User: Which surface of the target, an EthD family reductase from Pseudomonadota, does this antibody Fv cover?

Target: MIKITFCLTRLPHLSREAFQTYWRETHAPLVAARAELLKIRRYVQSHTLPDEAFAGLAASRAGPPAYDGVAELWWDRIEDLGSDDPAARRAGLELLEDERNFIDLAKSPIFLVEEHEIVRR

Starting Fv: VH: QVQLVQSGAEVKKPGASVKVSCKAFGYTFTDSTIHWVRQAPGQGLEWVGWIHAKRGFTNYAQKFQGRVTMTRDTSISTAYMELSRLRSDDTAVYYCARKEISSLGLDIWGQGTMVTVSS VL: DIQMTQSPSSVSASVGDRVTIACRASESVGELLNWYQQRPGKAPQLLIYAADSLHSGVPSRFSGSGSGTDFTLTINSLQPEDFATYYCQQGFLYPLTFGGGTKLEIK

This is the structural model for those sequences.
């Protein structure tokens, strides 16, 4: 399996709550409706909690501000990304277009990962 | 029929404000974003910003940040663009245009509203 | 900001001719490139979206191609109603930006 990790920064004028509500209630159904065509095996939205819930943890690392959420999407194989099927290509463009309604794309890194499970309990 | 109908031409003095309306017909207004694009006489097209019809989210080109306000009234399917502290180089035709995710472009345009700023 | 450069700025052609208009982005926009037609005194109209897809009701003599930074609009067998100004527009990153336009004139 291959996974996309997409670290989301909201558009400047949105609250985190408005961003997360749109993401779950408007964008998520659009992804779900296109999942079979795009060969998505799993889609998970991780919604960043209010900053107060992890302030000490974040401060101890002196890192950059948290993202507003993380999207994770799984496929069987890397070849399943970037389909030449015109319908799949169009579906991907439609999802990208909706992302522009709430995501600051230029500040939202997206990358492929290979998972290594270290602990399972 | 799907269309956007804009308010009439405006003549303003420098320093004034203008508010242009854009009423949608023949489609579900809340399924779209409304973009505003202007065209100075004899010039090309310049994007001003957009408003999400359902959510009221806005995004403005940096050039207009602080002078433009976009609003909408979903009960009458109408979007508004207000531009303040007008100057002579704001003289242009202002268009509203609809965008939906399925078209990936601005597929329905209003007829345009001429805004003239002169002393 | 992504700058869009169109060439030529104007072209003269005859009914029946084939015309090609180029559009170049200062950085990749993927496939998110639209073409608009604007007749004198009228609002722009969407011709082509996503680089190569014809908008509903657009005649098949119009076609688009390209991806990344280099795009082309082609009009086969020009008709009298095709004499207008054509704009490309990137829809990838804000602010949305247009090319400077290409004026197509009757010879």
């Amino acid at each position: 399996m291959i996974k996309i990790t997409f670290c989301l920064t909201r558009l400047p004028h949105l609250s985190r709550e408005a961003f997360q509500t749109y993401w779950r209630e408007t964008h998520a159904p659009l992804v779900a409706a296109r999942a079979e065509l795009l060969k998505i095996r799993r889609y998970v939205q991780s919604h960043t909690l209010p900053d107060e819930a992890f302030a000490g943890l974040a401060a101890s690392r002196a890192g950059p501000p948290a993202y507003d959420g993380v999207a994770e999407l799984w496929w069987d194989r890397i070849e399943d990304l970037g389909s030449d099927d015109p319908a799949a290509r169009r579906a991907g463009l439609e999802l990208l277009e909706d992302e522009r309604n709430f995501i600051d794309l230029a500040k939202s890194p997206i990358f492929l990962v290979e998972e290594h499970e270290i602990v399972r309990r | 029929q799907v269309q956007l109908v804009q308010s009439g031409a405006e003549v303003k003095k420098p320093g004034a404000s203008v508010k242009v309306s854009c009423k949608a017909f023949g489609y579900t207004f809340t399924d779209s974003t409304i973009h505003w694009v202007r065209q100075a006489p004899g010039q090309g097209l310049e994007w001003v910003g957009w408003i999400h019809a359902k959510r009221g989210f806005t995004n403005y080109a940096q050039k207009f940040q602080g002078r433009v306000t976009m609003t909408r009234d979903t009960s009458i399917s109408t979007a508004y663009m207000e531009l303040s502290r007008l100057r002579s180089d704001d003289t242009a035709v202002y268009y509203c245009a609809r965008k939906e995710i399925s078209s990936l472009g601005l597929d329905i345009w209003g007829q345009g509203t001429m805004v003239t700023v002169s002393s | 900001d992504i700058q869009m450069t169109q060439s030529p700025s104007s072209v003269s052609a005859s009914v029946g001719d084939r015309v090609t208009i180029a559009c170049r982005a200062s950085e990749s926009v993927g496939e998110l490139l639209n073409w608009y037609q604007q007749r004198p005194g009228k609002a722009p109209q969407l011709l082509i979206y996503a680089a190569d897809s014809l908008h509903s009701g657009v005649p098949s003599r119009f076609s688009g191609s390209g991806s990344g930074t280099d795009f082309t609009l082609t009009i086969n067998s020009l008709q009298p109603e095709d004499f207008a100004t054509y704009y490309c527009q990137q829809g990838f990153l804000y602010p949305l930006t247009f090319g400077g336009g290409t004026k197509l004139e009757i010879k």

Reply: It covers a largely helical patch. VH lies over target Y22 and reaches across to target E97 and N101, while VL meets the stretch from target R89 to R100. Numbering runs sequentially along each chain. All structures and binding outcomes here come from computation, and none is measured.

User: The parent sequence is the best design so far. Claim: a candidate with VH I101H, VH G105E, VL A51T and VL G91A binds better than it. Agree or disagree?

Reply: Disagree; it is predicted to bind far worse. In the parent sequence, VH I101 rests against target L30, E97 and D98, and the VL G91 backbone hydrogen-bonds to target R100. The other two positions make no stable contact. The candidate has no reliable pose, and no single edit can be blamed.

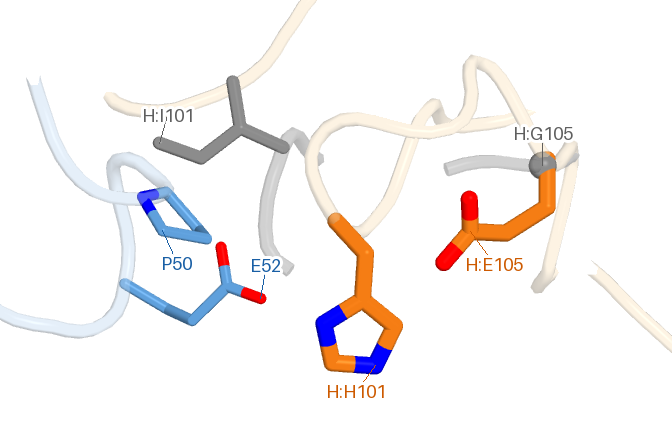
VH I101H and G105E near target P50 and E52, with the parent overlaid on the new pose, old side chains gray, new ones orange and target residues blue. These views use one predicted model apiece and draw its polar contacts as dashes; only those that persist from model to model count as bonds in the text.

User: Does VL E31Q strengthen binding?

Reply: No, predicted binding gets much weaker. VL E31 forms a salt bridge with target R89, and with glutamine the Fv cannot be placed with confidence. Glutamine keeps the size but drops the charge, which suggests that the charge pairing matters.

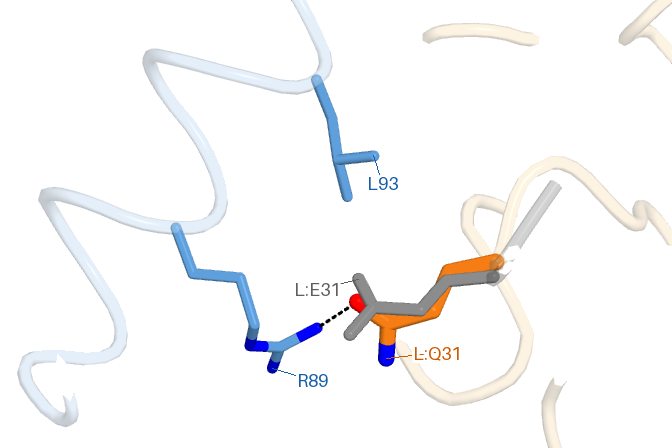
VL E31Q beside target R89 and L93.

User: Is the candidate with VH I101K plus VL E31L, L32I and L93W a better binder than the parent sequence?

Reply: No, it is modelled as a far poorer binder. The edits alter VH I101's packing, remove the acid facing target R89 and reshape VL L32, which lies against target L93 and L96. VL L93 only grazes the target beforehand. No dependable pose emerges, though losing the VL E31 charge may be damaging enough alone.

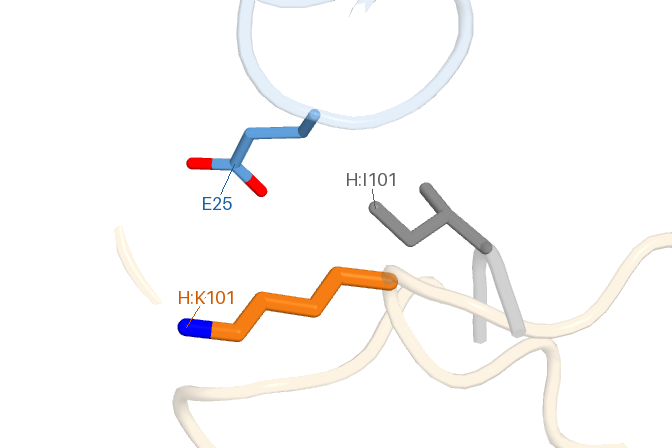
VH I101K near target E25, with the parent overlaid on the new pose.

User: Gain, loss or no change from VH H52Q with VL G91W?

Reply: A large predicted loss. VH H52 sits against target Y22 and N101, and VL G91 offers its backbone to target R100. Tryptophan may not fit where glycine does, but the new pose is uncertain and the two effects cannot be separated.

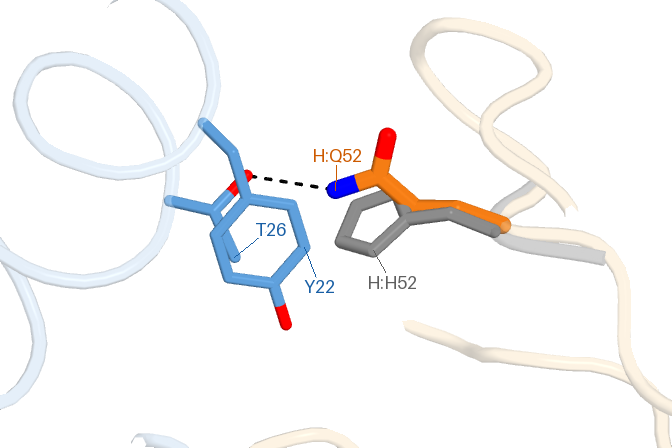
VH H52Q near target Y22 and T26, with the parent superimposed on the new pose.

User: Would VL S53D be worth keeping?

Reply: Yes, predicted binding improves with it. The serine hydrogen-bonds to target R90, whereas aspartate makes a salt bridge with target R89. An extra negative charge plausibly suits these adjacent arginines. This candidate becomes the parent sequence.

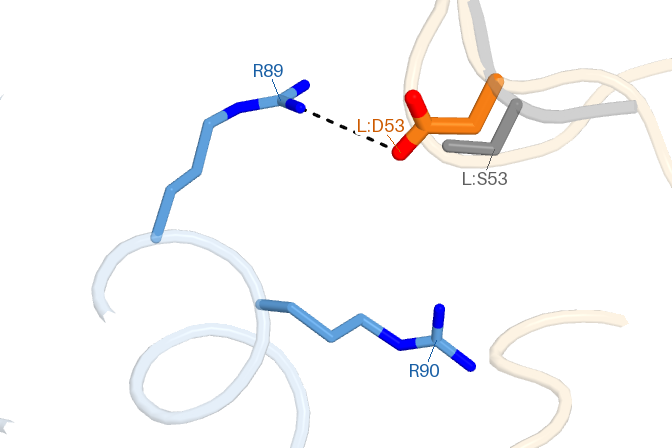
VL S53D beside target R89 and R90.

User: Claim: the VH R55F candidate binds better than the parent sequence. Agree or disagree?

Reply: Disagree; it is predicted to be about equal. In the current parent sequence, VH R55 lies against target Y22, pairs with target E25 and hydrogen-bonds to target T26. Phenylalanine keeps only the Y22 contact, so ring packing may offset the lost polar bonds. Arginine stays.

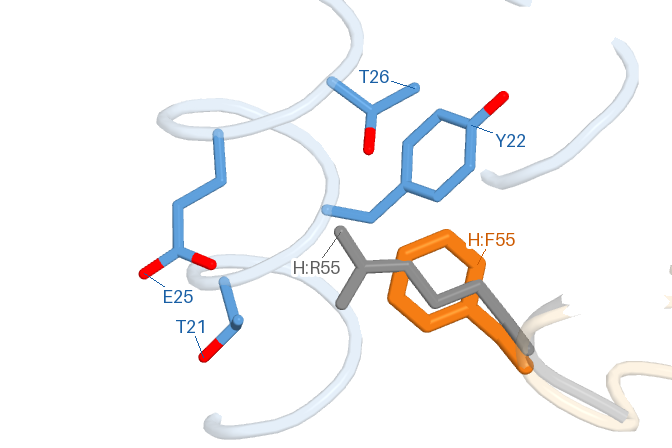
VH R55F with target T21, Y22, E25 and T26.

User: Does VH F57T strengthen binding?

Reply: No, computed binding is far weaker. VH F57 covers a hydrophobic patch made of target L14, A18 and Y22, and the threonine candidate has no trustworthy pose. A small, polar side chain probably cannot replace that ring.

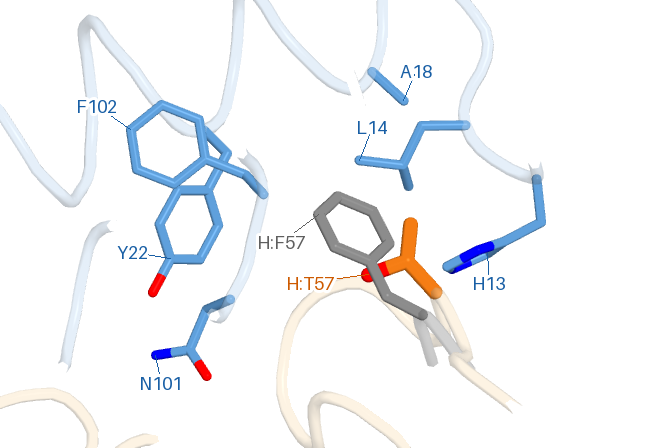
VH F57T among target residues including L14, A18 and Y22.

User: Is the version with VH R55W and VL L32F a better binder than the parent sequence?

Reply: Yes, it is predicted to be the better binder. VH W55 gives up the salt bridge to target E25, but keeps the contact with target Y22 and a hydrogen bond to target T26, and adds packing against target T21. VL F32 settles onto target L93, L96 and R100, which leucine only brushes in the parent sequence. Either ring could supply the gain, and both are carried forward.

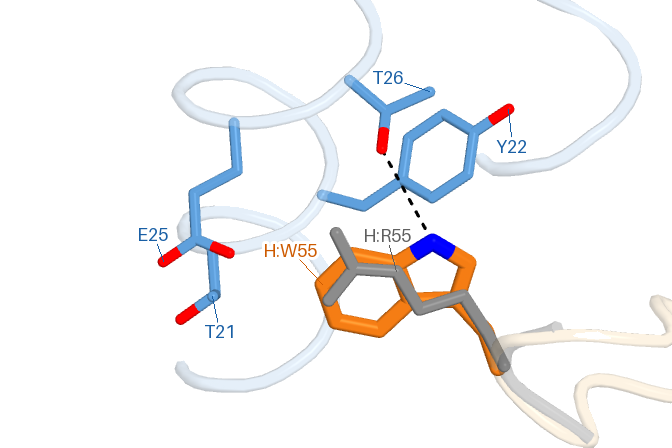
VH R55W with target T21, Y22, E25 and T26.

User: Gain, loss or no change from VH W50P, K99E, S102Y and L104F together?

Reply: A large computed loss. Beforehand, VH W50 touches target L11 and N101, VH K99 pairs with target E97, the VH S102 backbone bonds to target R90, and VH L104 lies on target L93 and E97. Afterwards the binding geometry is unclear. Proline could distort the backbone and glutamate could repel target E97, but neither is tested alone.

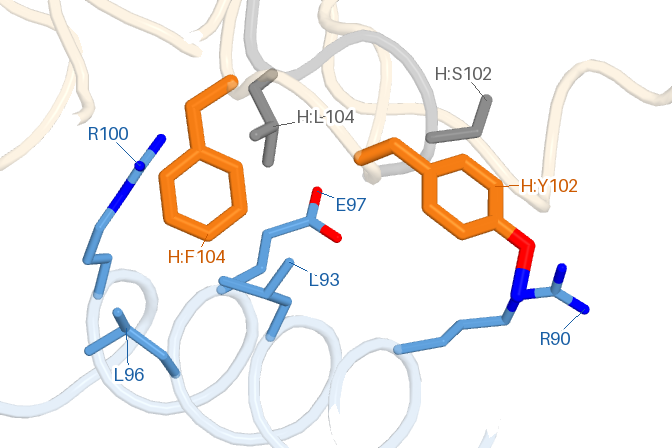
VH L104F and S102Y near target R90, L93, L96, E97 and R100, with the parent overlaid on the new pose.

User: If VL Y94R were adopted, would it be worth keeping?

Reply: No, predicted binding declines with it. Like tyrosine, arginine lies against target R100 and bonds to its backbone, and it adds a salt bridge to target E97 and a hydrogen bond to target N101. Elsewhere, however, VH W50 loses target L11, VH I101 loses target E97, and VL G91 loses its bond to target R100. Those losses may outweigh the local gains.

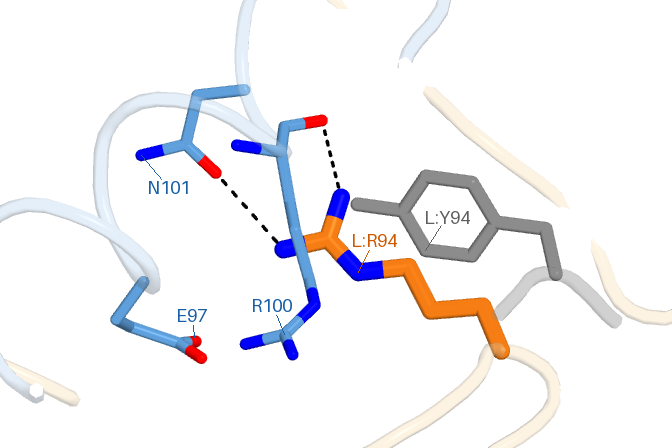
VL Y94R with target E97, R100 and N101.

User: Claim: VH K99L improves on the parent sequence. Agree or disagree?

Reply: Disagree; modelled binding is about equal. Lysine's salt bridge with target E97 gives way to leucine packing against the same residue, so this charge pair seems replaceable. The parent sequence is unchanged.

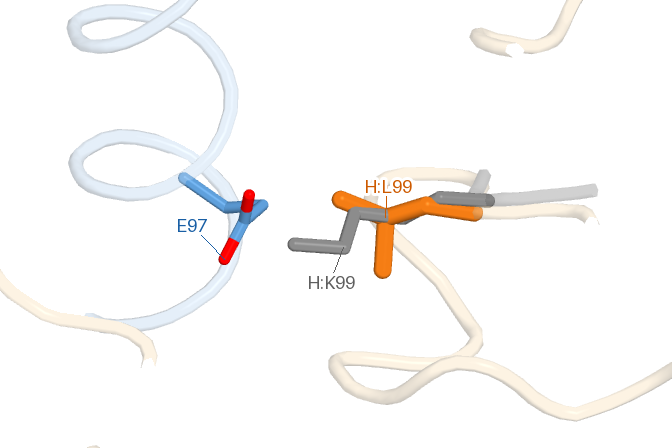
VH K99L beside target E97.

User: Does VL L93K strengthen binding?

Reply: No, binding is expected to stay about the same. Neither leucine nor lysine holds a lasting contact with the target, which probably explains the tolerance. This candidate is not adopted.

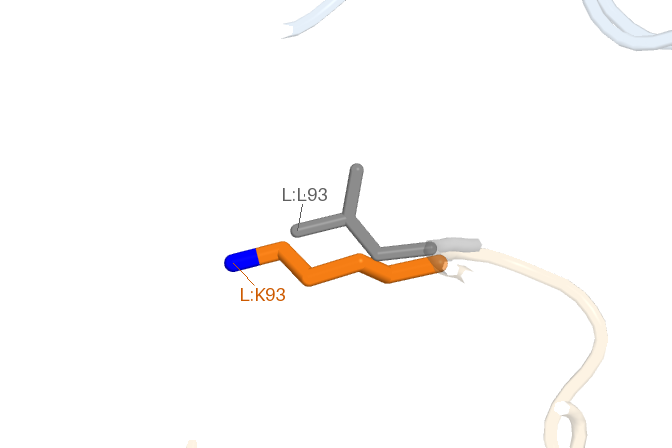
VL L93K, with no target residue near enough to draw.

User: Is the VH W55S candidate a better binder than the parent sequence?

Reply: No, it is predicted to be poorer. Serine still touches target Y22 but loses the packing against target T21 and the hydrogen bond to target T26. A new contact between VH F57 and target F102 apparently does not compensate. Since arginine and phenylalanine perform alike here, size and reach may be what counts.

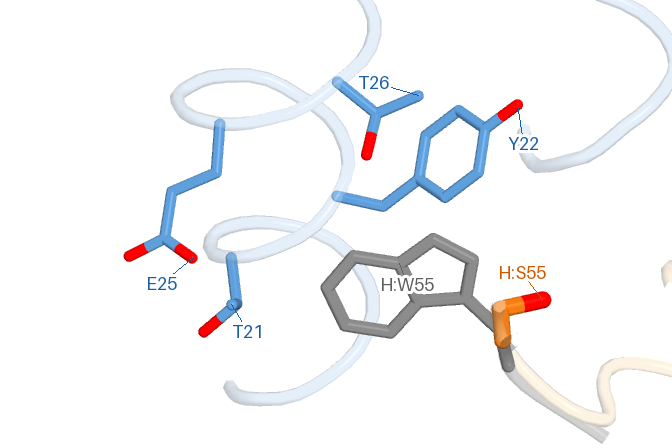
VH W55S with target T21, Y22, E25 and T26.

User: Gain, loss or no change from VH A53P with VL Y94R?

Reply: A predicted loss. VH position 53 has no stable target contact before or after. VL R94 bonds to target N101 but gives up tyrosine's hold on target R100, while VH H52 loses target N101 and VL G91 again loses target R100. This resembles the result for VL Y94R alone, leaving the proline's part unclear.

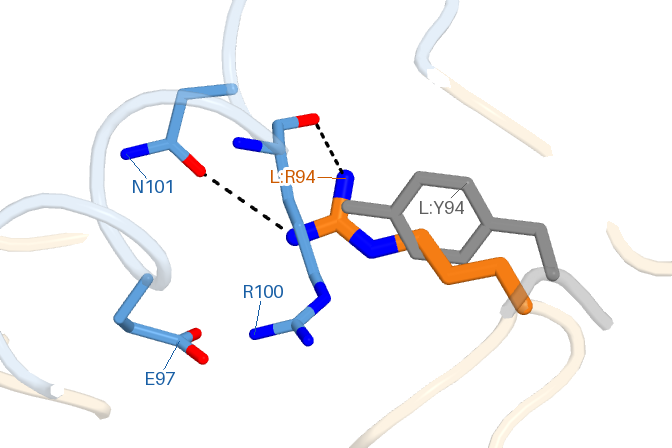
VL Y94R beside target E97, R100 and N101.

User: Would VH K99L with VL Y49N, L93K and Y94R be worth keeping?

Reply: Yes, predicted binding improves, and all four edits are kept. VH L99 packs against target E97, and the salt bridge to that residue passes from VH K99 to VL R94, which also retains tyrosine's contacts with target R100. In the framework, VL N49 keeps a hydrogen bond to target R90 but loses the packing there, which VH L104 picks up. VL K93 makes no stable contact, and VH W50 loses target L11.

Removing the lysine may let VL R94 approach target E97 without a competing positive charge, which would fit its poorer showing in both candidates that retain VH K99. That remains an inference, especially as VL Y49N is never tested alone.

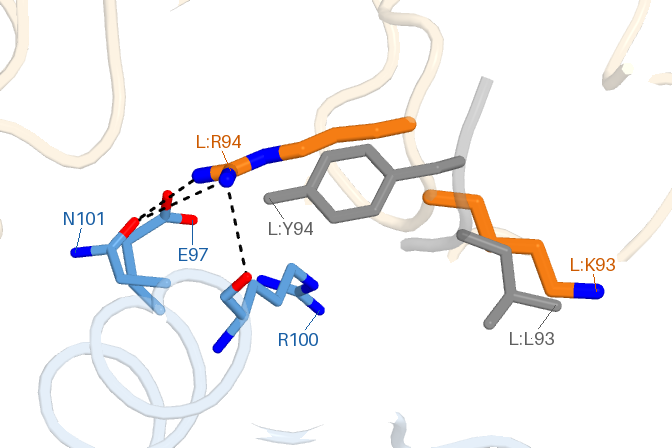
VL Y94R and L93K, with target E97, R100 and N101.

User: Which design is best overall?

Reply: It is the one carrying VH R55W and K99L with VL L32F, Y49N, S53D, L93K and Y94R. It is predicted to bind far better than the starting Fv, and its interface is modelled with confidence.

Final Fv: VH: QVQLVQSGAEVKKPGASVKVSCKAFGYTFTDSTIHWVRQAPGQGLEWVGWIHAKWGFTNYAQKFQGRVTMTRDTSISTAYMELSRLRSDDTAVYYCARLEISSLGLDIWGQGTMVTVSS VL: DIQMTQSPSSVSASVGDRVTIACRASESVGEFLNWYQQRPGKAPQLLINAADDLHSGVPSRFSGSGSGTDFTLTINSLQPEDFATYYCQQGFKRPLTFGGGTKLEIK

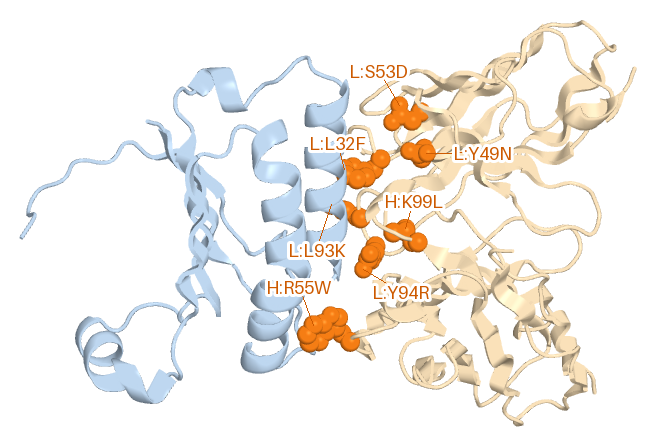
The whole final complex, with the target pale blue, the binder pale orange and side chains that differ from the start as orange spheres.

User: What does this target want from a binder?

Reply: The predictions favor acidic side chains at VL 31 and 53, facing target R89 and R90; in the final design VL E31 pairs with the former and VL D53 with the latter. Around target Y22, they favor an aromatic ring at VH 57 and a large residue at VH 55, alongside the retained VH W50 and H52 at target N101.

Along the helix from target L93 to R100, the favored design uses hydrophobic VH I101, VH L104 and VL F32, plus backbone hydrogen bonds from VL G91 and F92 to target R100, although no single edit isolates their value. Target E97 appears to suit at most one positive partner, with VL R94 favored only in the combination that includes VH L99.

The predictions argue against neutralizing VL E31, putting small polar residues at VH 55 or 57, and introducing VL R94 while VH K99 remains.